The binder covered a surface of a DddA-like double-stranded DNA deaminase toxin from an unclassified Streptomyces, possibly one domain of the full protein. This surface comprised a strand near the target's N terminus, a neighbouring patch of aromatic and aliphatic side chains, and the surrounding loops.

Target sequence: MTWHPTNKITIYGWSTKRVTTGRIFDSSGNAIHDEMEAGDSSDLVEATDKYLRKHGAPINPRAARYPASQHVEAQYAMWMRQNGVNDATVVMNNSEGVCGGMYGYRNAIREILPEGSAMTVWYLGATEPAVIPGKAAAP

Starting binder, an 83-residue minibinder: EKLKKEIDLSNKDVEEIISVLEGKKDLNVRARKLAEIFRESFKSKKIKERKINNFVFSILFGEKSPKQRASDFKSLLKKVKKQ

The predicted pose of the binder on its target:
Amino acid sequence: MTWHPTNKITIYGWSTKRVTTGRIFDSSGNAIHDEMEAGDSSDLVEATDKYLRKHGAPINPRAARYPASQHVEAQYAMWMRQNGVNDATVVMNNSEGVCGGMYGYRNAIREILPEGSAMTVWYLGATEPAVIPGKAAAP
Amino acid sequence: EKLKKEIDLSNKDVEEIISVLEGKKDLNVRARKLAEIFRESFKSKKIKERKINNFVFSILFGEKSPKQRASDFKSLLKKVKKQ
Repeated sequence: MTWHPTNKITIYGWSTKRVTTGRIFDSSGNAIHDEMEAGDSSDLVEATDKYLRKHGAPINPRAARYPASQHVEAQYAMWMRQNGVNDATVVMNNSEGVCGGMYGYRNAIREILPEGSAMTVWYLGATEPAVIPGKAAAP
Repeated sequence: EKLKKEIDLSNKDVEEIISVLEGKKDLNVRARKLAEIFRESFKSKKIKERKINNFVFSILFGEKSPKQRASDFKSLLKKVKKQ
């Protein structure tokens, strides 16, 4: 008894109940950093917080953390900046939320990535990626 | 508790998908191409656009090399017993 392939493929529904998680790839599709979760403690989150407090829109000085610093997108932007990665594609396991205002994730990416750099972000269920060019000074 | 949907792909589509997964073009160009292929294949099944894109992300974006992703895709093809 042997098994033979067909051209049929099964698609499973996607569950989105996990913590917000991202992956990052170069233009060839190679993973260039470990999978990243939204969260509140890592050297990268701390670096992102310090950077955005200095260079982003003003926040309450007593706030425990700059709002965007724990977002996967902002952390990957900070990592790209620190490592001279000018272009990357990020894939997220969540749908894109409200992307408004000076404290939103899009503005955080703009404030962190150097001018000439860009992040392309694919959110769950999106038909088009978000392409976010940086506006920061070179590191 | 996942919902299962079965999709028939043409021989040409299977070959194109494998070529795209192994290809050297920009990742985002490859993502759009796969979405186009699956959108066309799903059209007669009235499968929602979001489900097509979710599947593309599941096979294209991962921690594995392009060749491993192509191999994993081949493994998703249903097998039947020969009588």

All structures and binding outcomes here were computed, with no experimental measurements behind them. Each step was made from, and compared with, the best design so far.

## Step 1: N28H and L77S

Binder N28, in helix 2, hydrogen-bonded to target T89 and W122 and touched T120, while binder L77, in helix 4, rested on target N7. The predicted consequence of N28H with L77S was a large loss in complex formation. No reliable pose emerged, and neither change could be singled out.

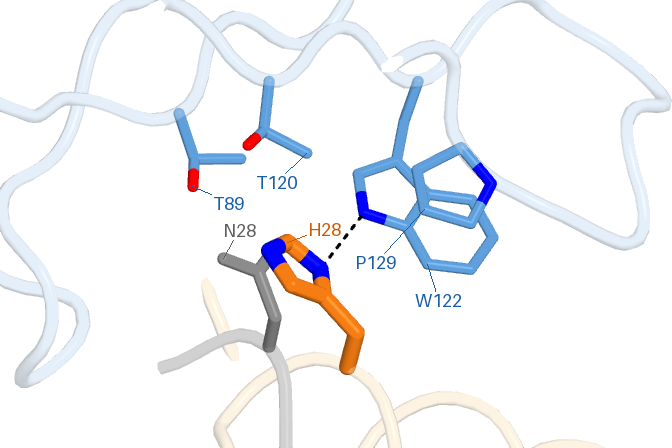
N28H near target T89, T120, W122 and P129, with the old side chain gray, the new one orange and target residues blue. These views use one predicted model apiece and draw its polar contacts as dashes; the text follows the consensus of the predictions, so the two can differ.

## Step 2: K5I and G62S

Binder K5, in strand 1, paired its backbone with target I11; loop residue G62 grazed target R23 and F25. The predicted effect of K5I and G62S on affinity was strongly beneficial, and both were kept. Their own contacts stayed the same, while binder I59 gained target I11 and binder F55 left target I9. Isoleucine favors strands and may have steadied the pairing, though serine could also have contributed.

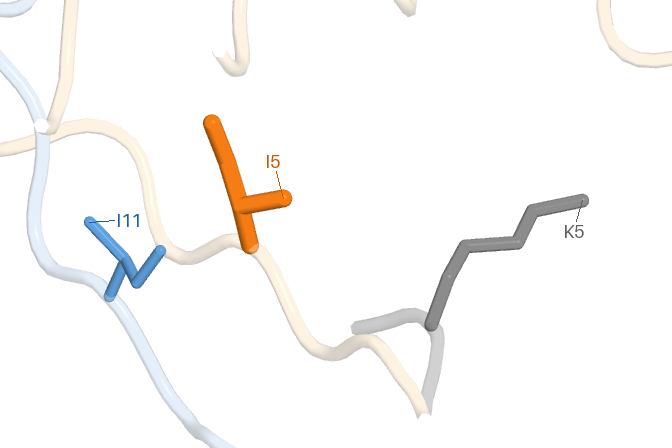
K5I beside target I11, with the old binder laid onto the new pose.

## Step 3: F57L

Binder F57, in helix 3, sat among target W14, V91, W122, Y123 and L124. Our model estimated that F57L greatly diminished binding. Leucine retained only W122, and binder R69 lost its hydrogen bond to the target G29 backbone. The smaller side chain probably could not span this broad hydrophobic patch.

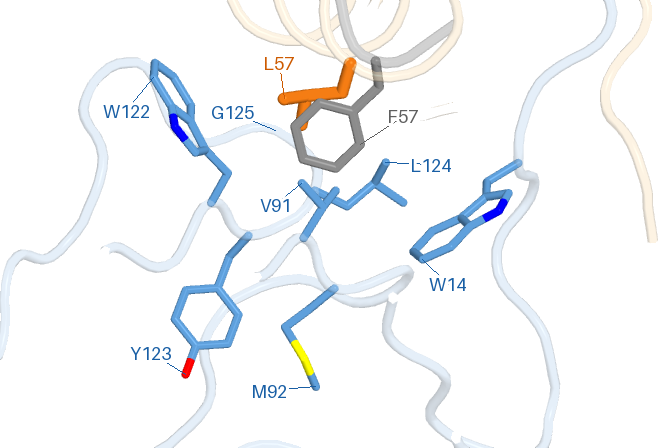
F57L among target W14, V91, W122, Y123 and L124.

## Step 4: S10D, F57R and F61L

Binder loop residue S10 skimmed target T6 and N7, and F57 filled its patch. Binder F61, in the loop after helix 3, packed against target F25, T89, V91 and W122, with a backbone hydrogen bond to R23. S10D, F57R and F61L together appeared in the prediction to impair binding severely. No dependable pose remained; removing both rings was a plausible cause.

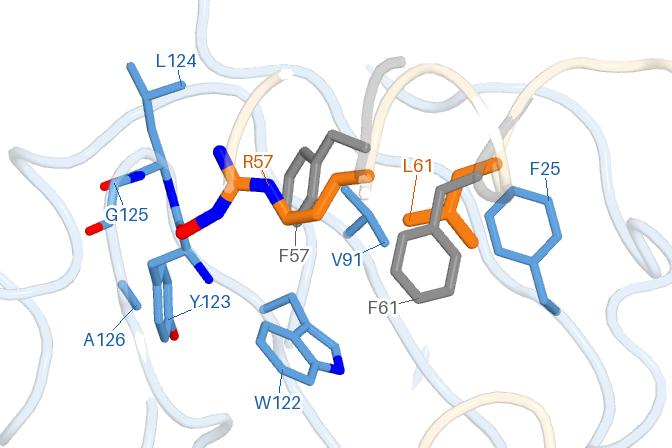
F57R and F61L near target F25, V91, W122 and L124.

## Step 5: F57H, I59F and E63A

In helix 3, binder F57 occupied its patch and I59 touched target I11. Binder loop residue E63 met target R23 and hydrogen-bonded to the backbone of the like-charged E35. For F57H, I59F and E63A, the computed result was a large loss of binding. Histidine held only target W122 and L124, phenylalanine reached I9 and I11, and alanine gave up the hydrogen bond. A smaller, more polar ring may have suited the patch poorly, but it was not tested alone.

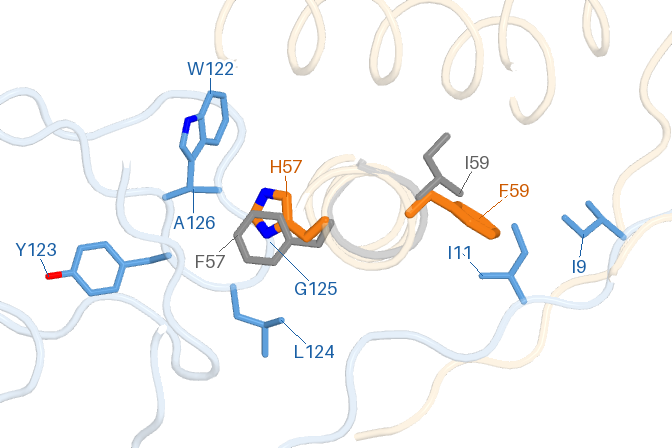
F57H and I59F near target I9, I11, W122 and L124.

## Step 6: I5R and F57L

Binder I5 paired with the target I11 backbone, and F57 spanned the patch around target W122. The modelled effect of I5R with F57L on affinity was strongly detrimental. The pose shifted, arginine found no stable contact, and binder L3 lost its pairing with target G13. F57L had been costly alone, so arginine's share was uncertain.

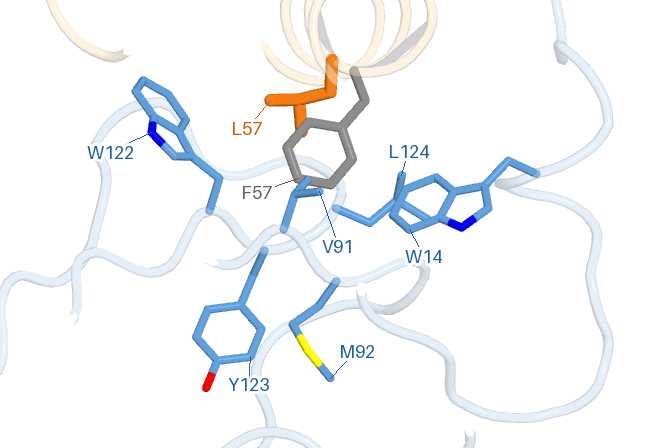
F57L beside target W14, V91, W122 and L124.

## Step 7: R50K and F61M

Binder R50, in helix 3, lay against target G125, and F61 covered target F25, T89, V91 and W122. Our model estimated that R50K with F61M diminished binding. Lysine added a backbone hydrogen bond with G125, but methionine packed only against target W14 and F25. Binder F57 also lost target Y123 and L124, suggesting that the two rings supported each other.

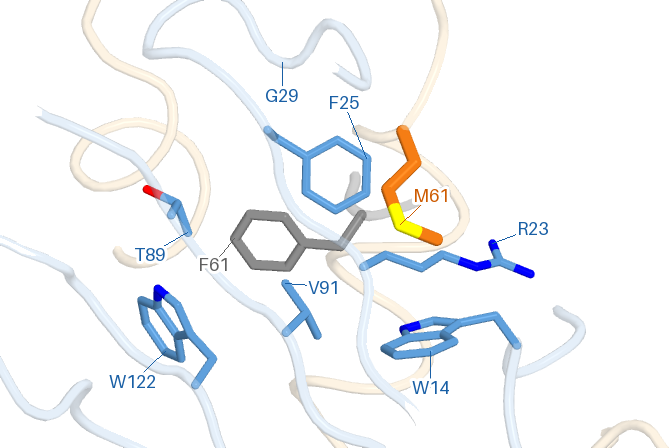
F61M near target W14, F25, T89, V91 and W122.

## Step 8: L27I

Binder L27, in helix 2, touched target F25, G29 and T89 and paired its backbone with S27. L27I appeared to improve predicted binding and was carried forward. Isoleucine preserved the pairing and packed against target S27 and G29, leaving F25 and T89. Its shape may have fitted that loop better, although the contacts offered no clear explanation.

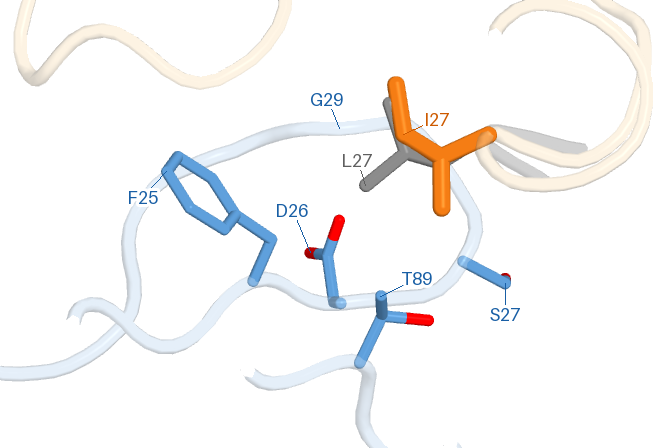
L27I beside target F25, S27, G29 and T89.

## Step 9: F61M

Binder F61 now rested on target F25, T89 and V91, with its backbone bonded to R23. F61M alone brought a large predicted loss in complex formation. Methionine kept that bond and F25 but traded T89 and V91 for W14 and R23, while binder F57 lost target W14 and Y123. A flexible chain seemed a poor substitute for a flat, rigid ring.

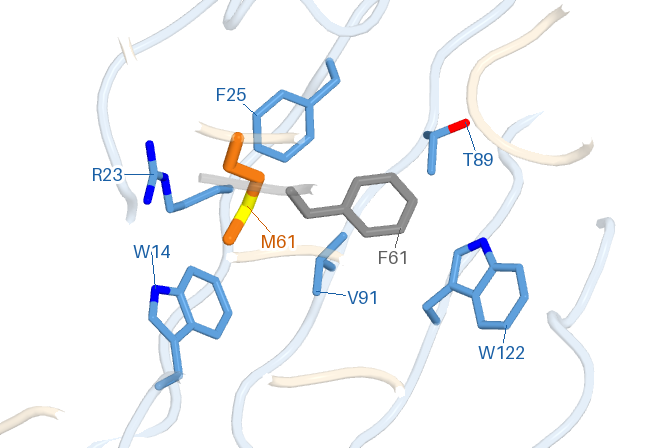
F61M among target W14, R23, F25, T89 and V91.

## Step 10: F55V, F57R and L76G

In helix 3, binder F55 covered target I11, Y12 and G13, and F57 held its patch; L76, in helix 4, touched target N7 and I9. The expected effect of F55V, F57R and L76G on affinity was detrimental. Valine retained only I11, and glycine made little contact. Arginine reached target W14 and L124 and hydrogen-bonded to the M92 and W122 backbones, perhaps partly offsetting the lost packing.

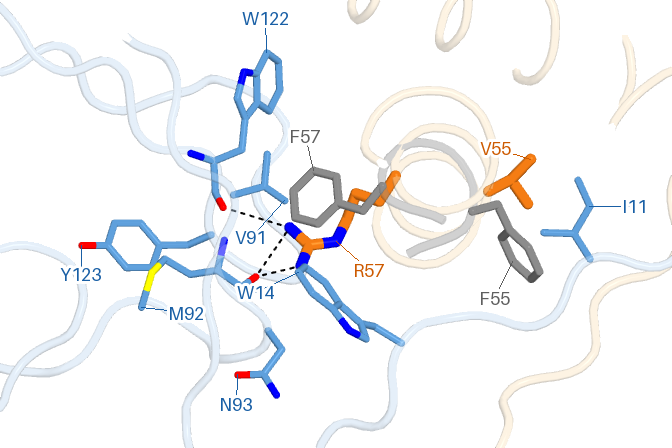
F57R and F55V near target I11, W14, M92 and W122.

## Step 11: K2R, I7V and N11D

Binder K2, in the opening loop, touched target Y12. Binder I7, in strand 1, paired with and packed against target I9, and binder N11, in helix 1, hydrogen-bonded to target N7. Our model estimated that K2R, I7V and N11D boosted binding, and all three were kept. Arginine added target S15 and a hydrogen bond to the G13 backbone; valine and aspartate preserved their hydrogen bonds. Arginine's reach may have secured the strand's end, but no change was isolated.

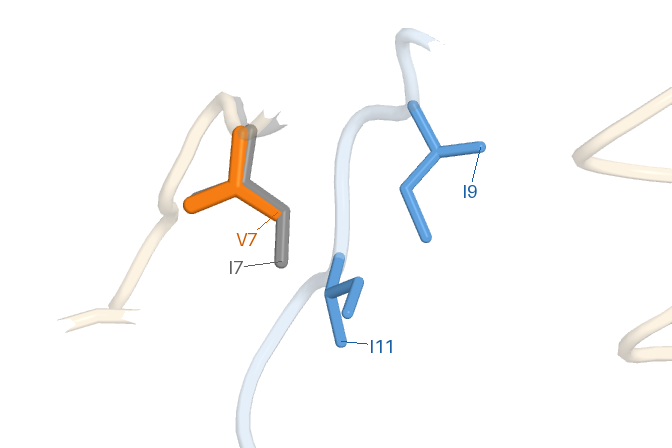
I7V beside target I9 and I11.

## Step 12: L9Q, N28Y and N54Y

Binder L9, in strand 1, paired with target N7 and touched I9, while N28 bonded to target T89 and W122. Binder N54, in helix 3, bonded to the target W14 backbone and touched G13 and L124. L9Q, N28Y and N54Y appeared to impair modelled binding severely. No credible pose was found, possibly because tyrosines crowded sites that suited compact asparagines.

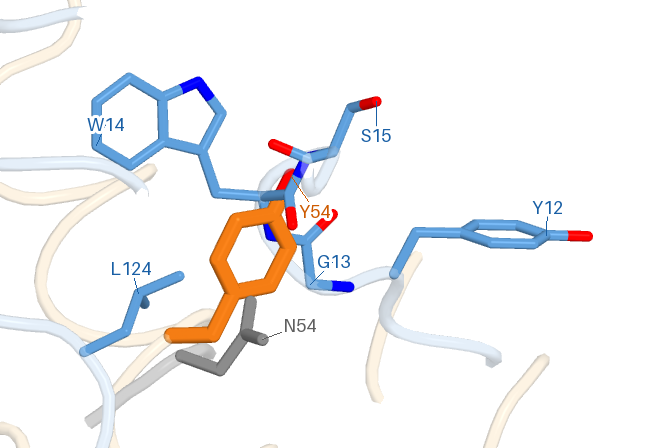
N54Y near target G13, W14 and L124, with the variant laid onto the earlier design's pose.

## Step 13: I5M, D11E and R50H

Binder I5 paired with target I11, binder D11 bonded to target N7, and binder R50 touched target G125. The predicted consequence of I5M, D11E and R50H was a large loss of binding. The pose moved: methionine added packing against I11, but glutamate had no lasting contact and histidine only brushed G125. Binder L9 lost its backbone pairing with N7, so the longer acid may have unsettled that end of the strand.

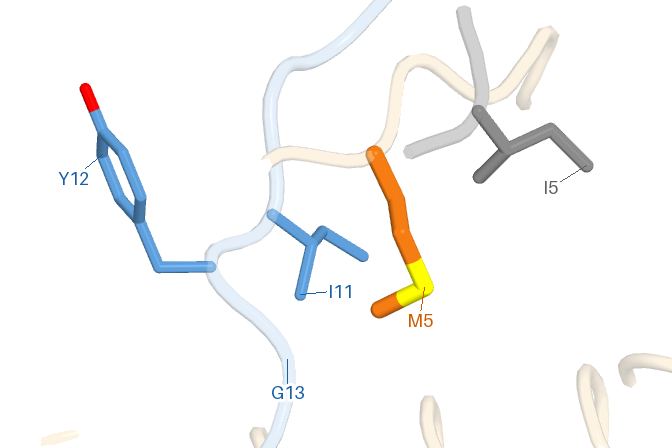
I5M beside target I11, Y12 and G13.

## Step 14: R2S and P66V

Binder R2 touched target Y12 and S15 and bonded to the G13 backbone; binder P66, in helix 4, grazed target N30. The computed effect of R2S and P66V on affinity was strongly detrimental. Serine made no persistent contact, and valine only skimmed target S28 and G29. Serine was probably too short, though losing proline's rigidity could also have mattered.

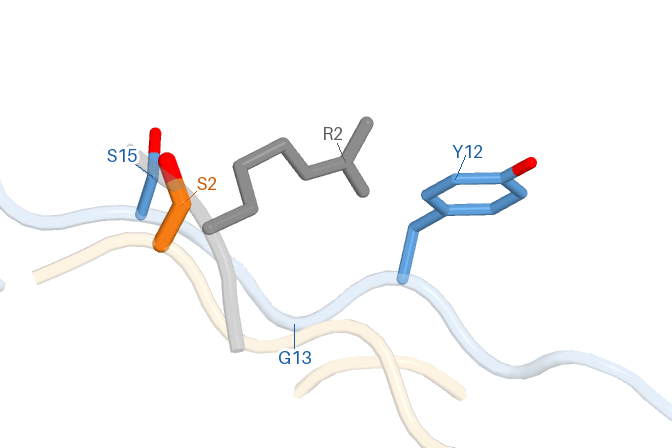
R2S near target Y12, G13 and S15.

## Step 15: K4L and Q83I

Binder K4, in strand 1, lay across target T10 and Y12, and the terminal Q83 touched target M1 and W3. Our model estimated that K4L with Q83I sharply diminished binding. Leucine kept lysine's partners, but isoleucine only brushed target T2. Binder R2 and N53 lost hydrogen bonds to the target G13 and Y123 backbones, suggesting a wider disturbance of unclear origin.

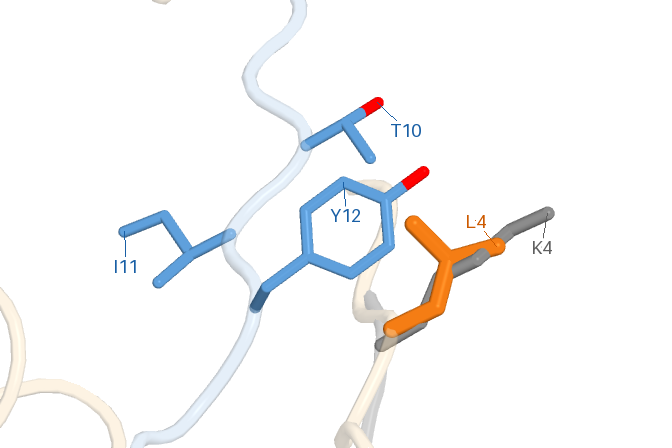
K4L beside target T10, I11 and Y12.

## Step 16: D8A and K82V

Binder D8, in strand 1, lay loosely by target T6, N7 and K8, and tail residue K82 grazed target W3. D8A with K82V appeared to have essentially no effect on predicted binding, and neither was kept. Alanine stayed peripheral, while valine paired with the target H4 backbone and touched T6. These edge contacts may have added little.

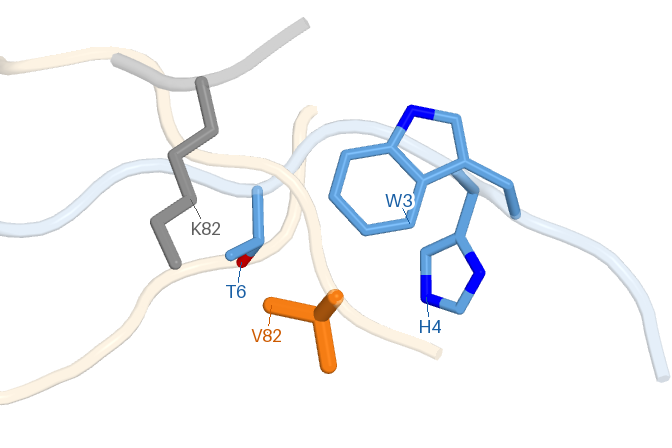
K82V near target W3, H4 and T6, with the old binder laid onto the new pose.

## What the target wants

The best design came from step 11 and carried K2R, K5I, I7V, N11D, L27I and G62S. It was predicted to bind far better than the start, with a confidently modelled interface.

Final binder: ERLKIEVDLSDKDVEEIISVLEGKKDINVRARKLAEIFRESFKSKKIKERKINNFVFSILFSEKSPKQRASDFKSLLKKVKKQ

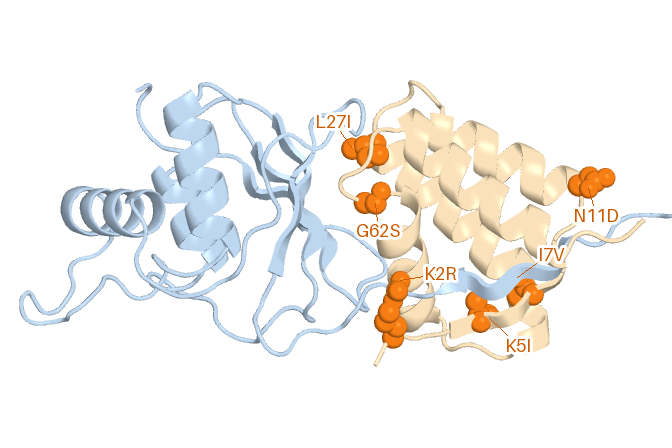
The whole final complex, with the target pale blue, the binder pale orange and side chains that differ from the start as orange spheres.

The predictions favored a binder strand paired along target N7, I9, I11 and G13, with β-branched residues at binder positions 5 and 7, a long arginine at 2, and a short hydrogen-bonding side chain at 11. These preferences came from combined changes and remained tentative.

The firmest evidence supported phenylalanine at binder positions 57 and 61, covering target W14, F25, V91, W122 and L124, and isoleucine at 27 against the target S27–G29 loop. Compact asparagines at binder positions 28 and 54 supplied hydrogen bonds beside that patch. The predictions argued against replacing either phenylalanine and, less directly, against enlarging those asparagines or shortening binder R2.